A phenylalanine on a surface loop is the landmark of this site on deoxycytidine triphosphate deaminase from Halobacteria. A 63-residue helical minibinder lies across that loop and the neighbouring strands. The structures and binding effects here are model predictions, so experiments might show something different.

Target sequence: MLLETVSWTEMSATNPLAEVVDNLVYEPVQVHEHGIDLTVSAVYEVAGPGRLDFGGDELEDADLEPVATELRNPDDEYGWWDLEGGQYVLQHNEFLTDPAEPIRLQPRNELLARGGSHPSLMVASHLPLIPLSVADGGLRLKENARVSTLVSPPDGSSQHGSAHPPDS

Starting binder: MLSAAQRENQYKVLKGSLRRAVRWYRKHGDEDEFIRKVRRISAYYSQFGAEDVAELLEFNFNQ

Co-folded model of the target and the binder:
Amino acid sequence: MLLETVSWTEMSATNPLAEVVDNLVYEPVQVHEHGIDLTVSAVYEVAGPGRLDFGGDELEDADLEPVATELRNPDDEYGWWDLEGGQYVLQHNEFLTDPAEPIRLQPRNELLARGGSHPSLMVASHLPLIPLSVADGGLRLKENARVSTLVSPPDGSSQHGSAHPPDS
Amino acid sequence: MLSAAQRENQYKVLKGSLRRAVRWYRKHGDEDEFIRKVRRISAYYSQFGAEDVAELLEFNFNQ
């Protein structure tokens, strides 16, 4: 029995971000040293336009319609969204539980590599519904697929510390 | 206001969310934290009433 194997199992269960992220689908796979992977619970099409103004008095939400999943095999528990190229809206399973600082949310490389994308953004009180772009070739996306990562902040240091005198 | 289709989809998500909270509680046994998790879920899905949440919790505990 390798000590490293035991340490990995225990370490994969701990990350400070786990204190502020709730409703994980499967913690041992989602929680890792560099962040927490978030999962898709729903995909929507935009069925009608929203409205955005300068002052906020004329805001209207867009009309969203859920995209249905389909089972690949009749006996499967989880279905797939078989998405054509276009624009969608993504909802996560997980919640934020009042983090002390905003957290960077970004798409997983595995999503990007397969022609899906969403904006990177700072999130705080709640995870917003976010746009999901699908390349012209389409994307097959499974219920509860890990699509995003909440990224652990750097070790206390300012990211712009590289501005000091060492030549680069 | 959500459409009828969106409300049904959100109810499915609420059910899953509460199932995971119950599963967490069975693993950890921390009742105070469980109550906080349920309150958080209920507040997030505020379009559903306390009776819906209570019914879904009862269902999940009886599995």

That landmark, the target's Phe95, meets the binder's second helix, while the first helix runs from the target's Pro66 to Asn23. Every substitution is in the binder, and each design is compared with the baseline, the best sequence so far.

The first design is R23A/R40P. Arg23 only grazes the target's Val25, whereas Arg40 forms a salt bridge with its Asp22 and rests on Thr97. The pair is predicted to impair binding, and no reliable pose emerges. Proline removes the charge and probably distorts the second helix, though its effect is not isolated.

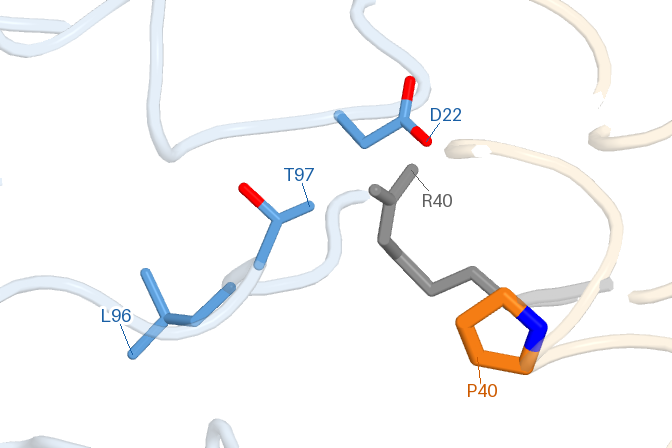
R40P overlaid on the baseline pose near Asp22, Leu96 and Thr97, with the old side chain gray, the new one orange and target residues blue. Dashes in these pictures mark polar contacts in a single prediction; a bond that most other predictions lack is treated as absent in the text.

S17T replaces a first-helix serine that hydrogen-bonds to the target's Asn23. Predicted affinity decreases, and the binder's placement becomes uncertain. Threonine keeps the hydroxyl, so its extra methyl or poorer helix propensity may be responsible.

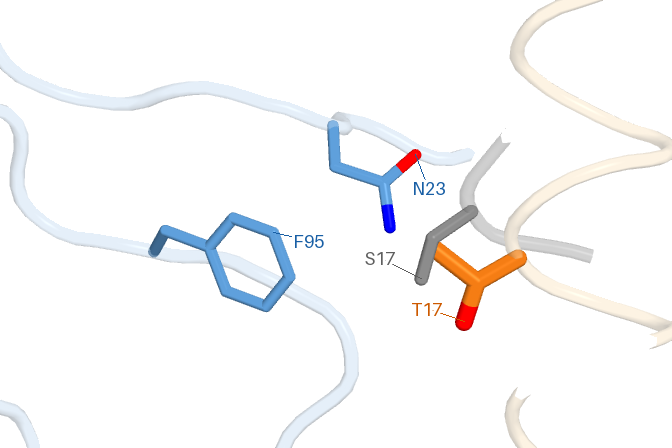
S17T beside the target's Asn23 and Phe95.

In A21S/Y45E, the original alanine brushes the target's Asn23, and the tyrosine, just past the second helix, lies against Phe95. This design is inferior by the score and has no dependable pose. A carboxylate seems a poor partner for an aromatic face, although Ser21 may contribute.

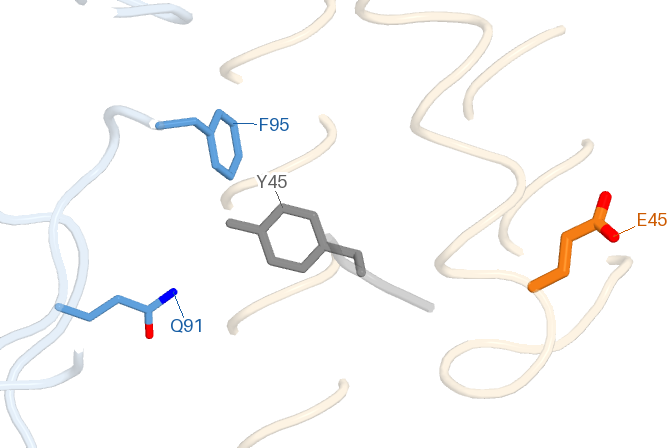
Y45E overlaid on the baseline pose near the target's Gln91 and Phe95.

A5V enlarges a first-helix residue resting on the target's Pro66. The variant is predicted to bind more weakly, with its position unresolved. A branched side chain may crowd this close contact.

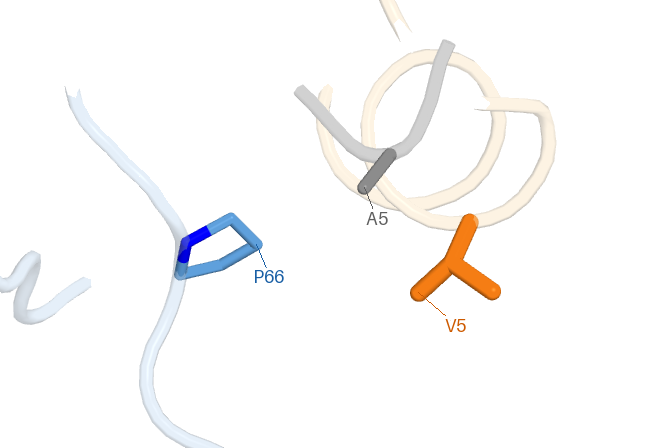
A5V overlaid on the baseline pose beside the target's Pro66.

Next comes N9I/K37Y. Asn9 hydrogen-bonds to the target's Tyr44 and touches Pro66; Lys37 lies against its Asp22 in a salt bridge. The combination is predicted to be harmful and gives no trustworthy pose. Either the lost charge pair or isoleucine's bulk could explain this.

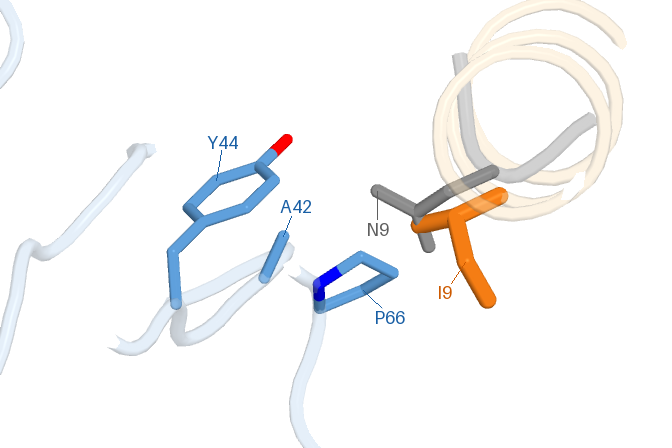
N9I among the target's Ala42, Tyr44 and Pro66.

N9V changes the same asparagine alone, again where it meets the target's Tyr44 and Pro66. It is predicted to improve binding and becomes the baseline. Val9 gives up the hydrogen bond but stays against Pro66, suggesting that a compact nonpolar group suits the proline ring better than an amide.

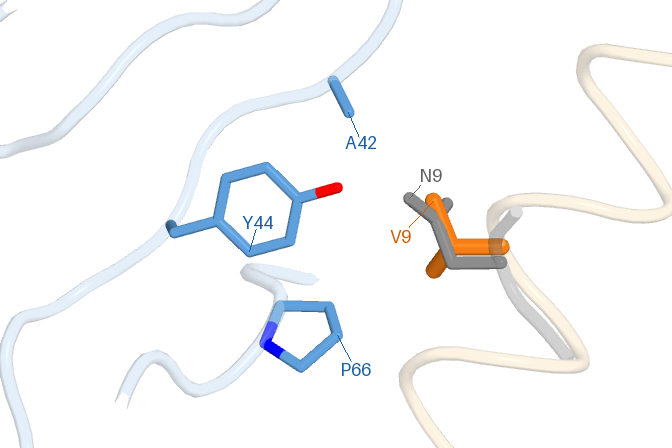
N9V with the target's Ala42, Tyr44 and Pro66.

R40E reverses the charge of the arginine contacting the target's Asp22 and Thr97. Predicted affinity decreases sharply, and the model cannot settle on a pose. Glutamate presumably turns attraction to Asp22 into repulsion.

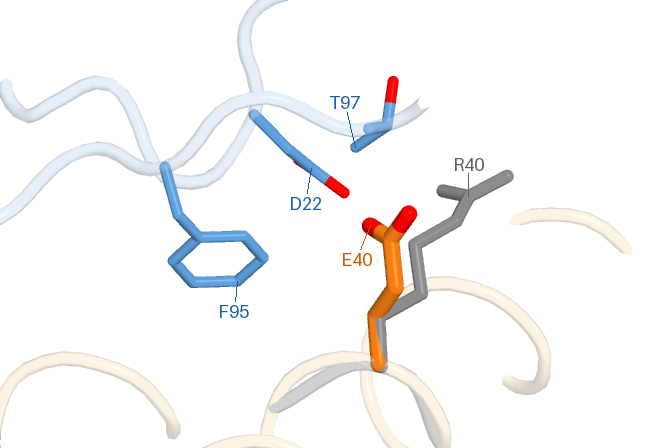
R40E overlaid on the baseline pose near the target's Asp22, Phe95 and Thr97.

Q10L replaces a first-helix glutamine hydrogen-bonded to the target's Tyr44 and Gln91. The design is far inferior by the score, and its docking is uncertain. Leucine is similar in size but cannot make those bonds, which probably leaves polar target groups unsatisfied.

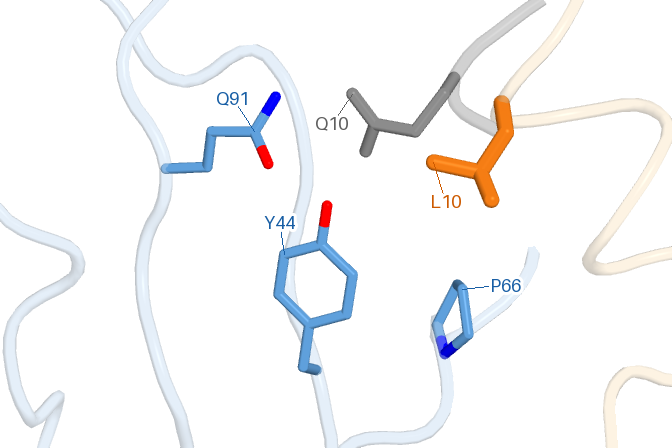
Q10L near the target's Tyr44, Pro66 and Gln91.

I41L/Y44G alters the binder's Ile41 and Tyr44, second-helix residues that both press on the target's Phe95. This variant is predicted to bind much more weakly, with no convincing pose. Glycine removes an aromatic ring and may loosen the helix; leucine's own effect remains unknown.

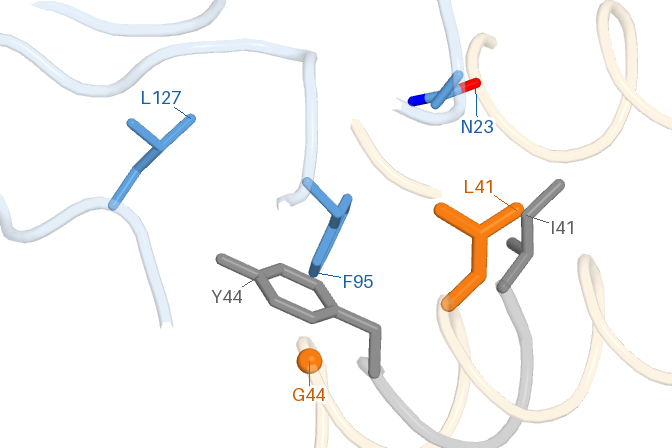
I41L/Y44G with the target's Asn23, Phe95 and Leu127.

A5E puts an acid in place of the alanine on the target's Pro66. Predicted affinity decreases. Glu5 still touches the proline, so the contacts offer little explanation, but taken with valine it suggests that this position prefers a small side chain.

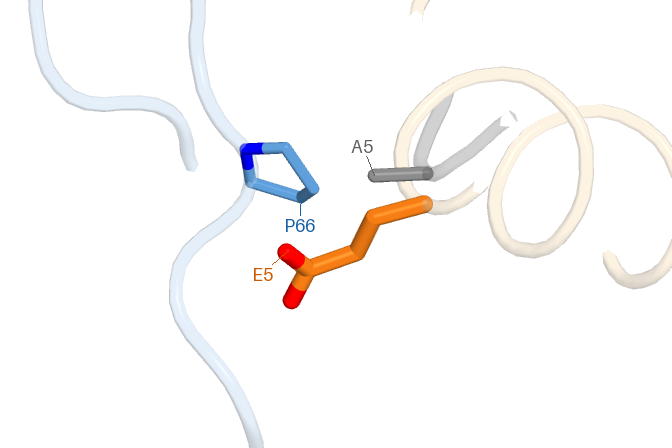
A5E beside the target's Pro66.

V13Y/R20N changes the first helix, where Val13 rests on the target's Ser41 and Arg20 lies on its Val25 and hydrogen-bonds to Asn93. The pair is predicted to impair binding severely, and no clear pose is found. Tyrosine may be too large, asparagine too short, or both.

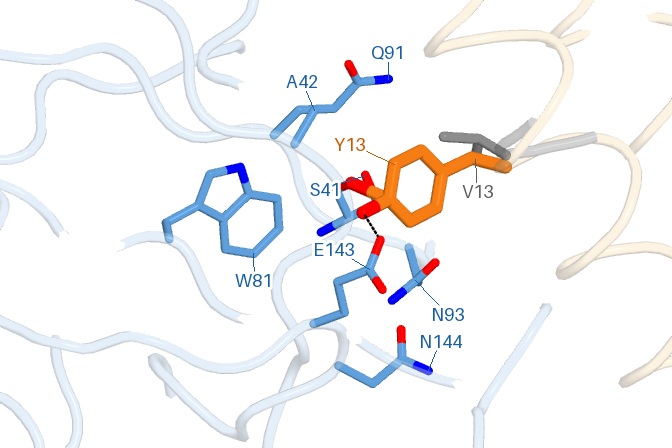
V13Y amid the target's Ser41, Ala42, Trp81, Gln91, Asn93, Glu143 and Asn144.

V9N/K12R restores asparagine where valine meets the target's Pro66 and replaces the lysine paired with its Glu143. The result is inferior by the score. Asn9 still contacts Pro66, while Arg12 keeps the salt bridge and adds a hydrogen bond to the target's Ser41 backbone. Given the earlier N9V result, losing valine is the likelier cause.

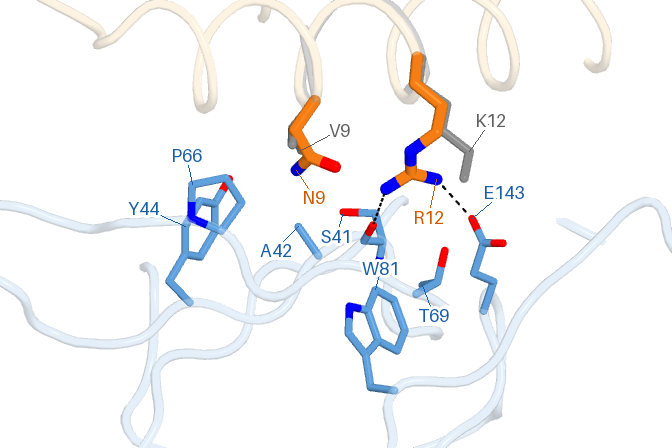
V9N/K12R near the target's Ser41, Ala42, Tyr44, Pro66 and Glu143.

In Q6R/R19T, the outgoing glutamine touches the target's Pro66 and hydrogen-bonds to its Leu64 backbone. Arg19, in this baseline, forms a salt bridge with the target's Glu77 and a hydrogen bond with Tyr78. The pair is predicted to be very harmful, leaving the pose in doubt. Placing a charge beside nonpolar residues and removing Arg19's interactions are both plausible causes.

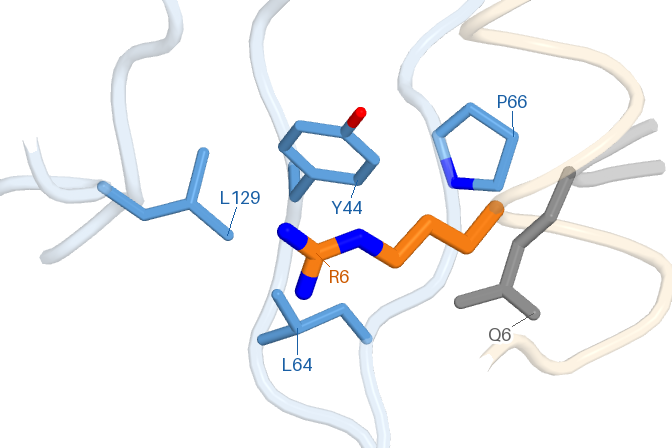
Q6R near the target's Tyr44, Leu64, Pro66 and Leu129.

Q6L/V13L replaces that same glutamine, by the target's Leu64 and Pro66, along with the valine on Ser41. Predicted affinity increases substantially, and both leucines enter the baseline. Leu6 loses the backbone bond but lies against the target's Tyr44 and Pro66, Leu13 stays on Ser41, and the binder's Ser3 gains a hydrogen bond to the target's Glu65. Better nonpolar packing is a likely reason, though neither leucine can be credited alone.

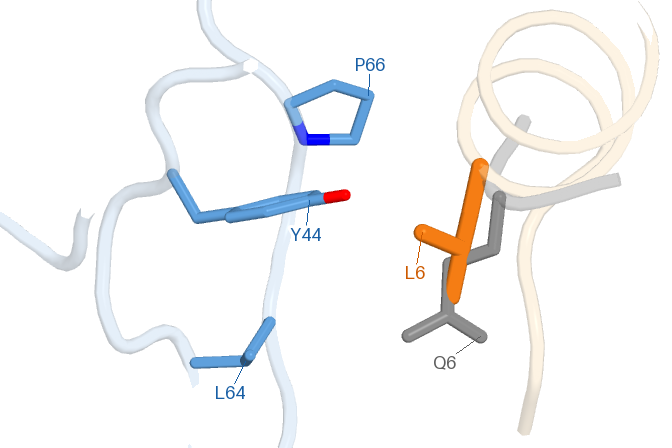
Q6L with the target's Tyr44, Leu64 and Pro66.

L2M/S17A changes an N-terminal leucine with no lasting target contact and the serine bonded to the target's Asn23. The design is predicted to bind more tightly, and both substitutions are kept. Met2 makes no lasting contact either, and Ala17 only skims Asn23 and Phe95. Together with S17T, this hints that small size and helix propensity matter more here than a hydroxyl, although Met2 may play a part.

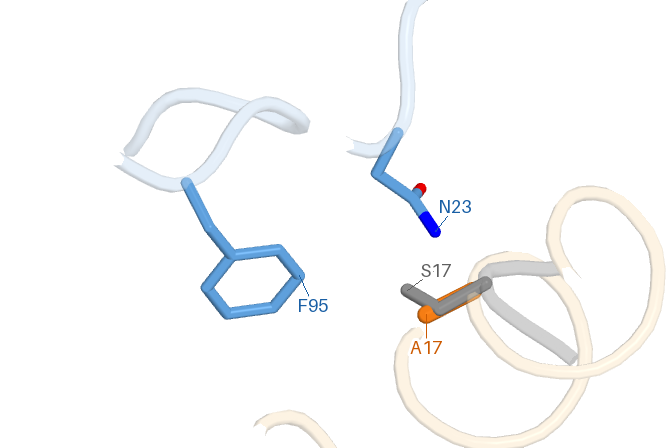
S17A beside the target's Asn23 and Phe95.

R20I replaces an arginine that now lies along the target's Asn23, Val25 and Asn93, hydrogen-bonding to both asparagines. It is predicted to impair binding. Ile20 retains contact with Asn23 and Val25, but the hydrogen bonds disappear, as does the one between the binder's Gln10 and the target's Gln91. Packing alone apparently cannot replace arginine's polar reach.

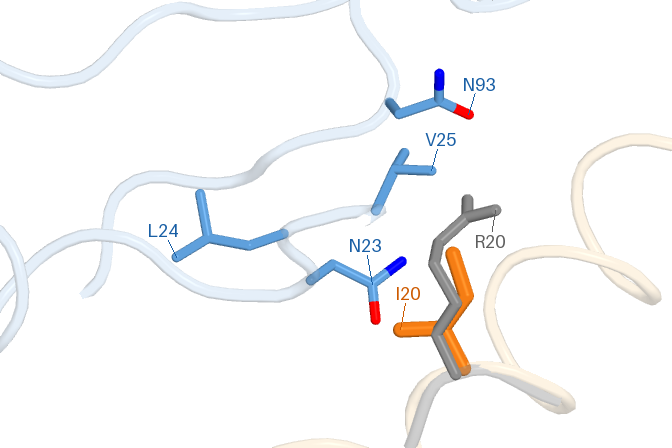
R20I among the target's Asn23, Leu24, Val25 and Asn93.

The best design overall is L2M/Q6L/N9V/V13L/S17A, which is far superior to the start by the score and has a confidently predicted interface.

Final binder: MMSAALREVQYKLLKGALRRAVRWYRKHGDEDEFIRKVRRISAYYSQFGAEDVAELLEFNFNQ

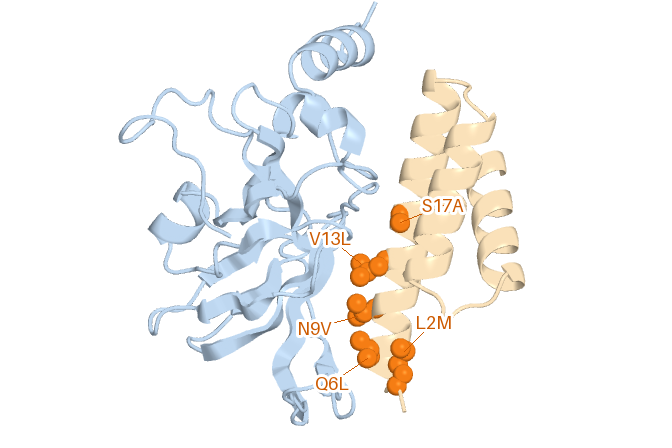
The final complex, with the target pale blue, the binder pale orange and side chains that differ from the start as orange spheres.

Against this target, the predictions favor nonpolar binder residues around its Pro66 and Tyr44: a small alanine at 5, valine at 9 and leucine at 6, the last supported together with leucine at 13 on Ser41. Alanine appears to suit position 17. The target's Phe95 is covered by the binder's Ile41 and Tyr44, and designs that strip an aromatic ring from 44 or 45 fare worse, though each carries another substitution.

The polar parts of the site call for matching partners: glutamine at 10 for the target's Tyr44 and Gln91, arginine at 20 for Asn23 and Asn93, and positive charges at 37 and 40 for Asp22 and at 12 for Glu143. The predictions argue against an acid at 40, valine or glutamate at 5, threonine at 17 and nonpolar replacements at 10 or 20. Proline or glycine in the second helix also looks risky, on less direct evidence.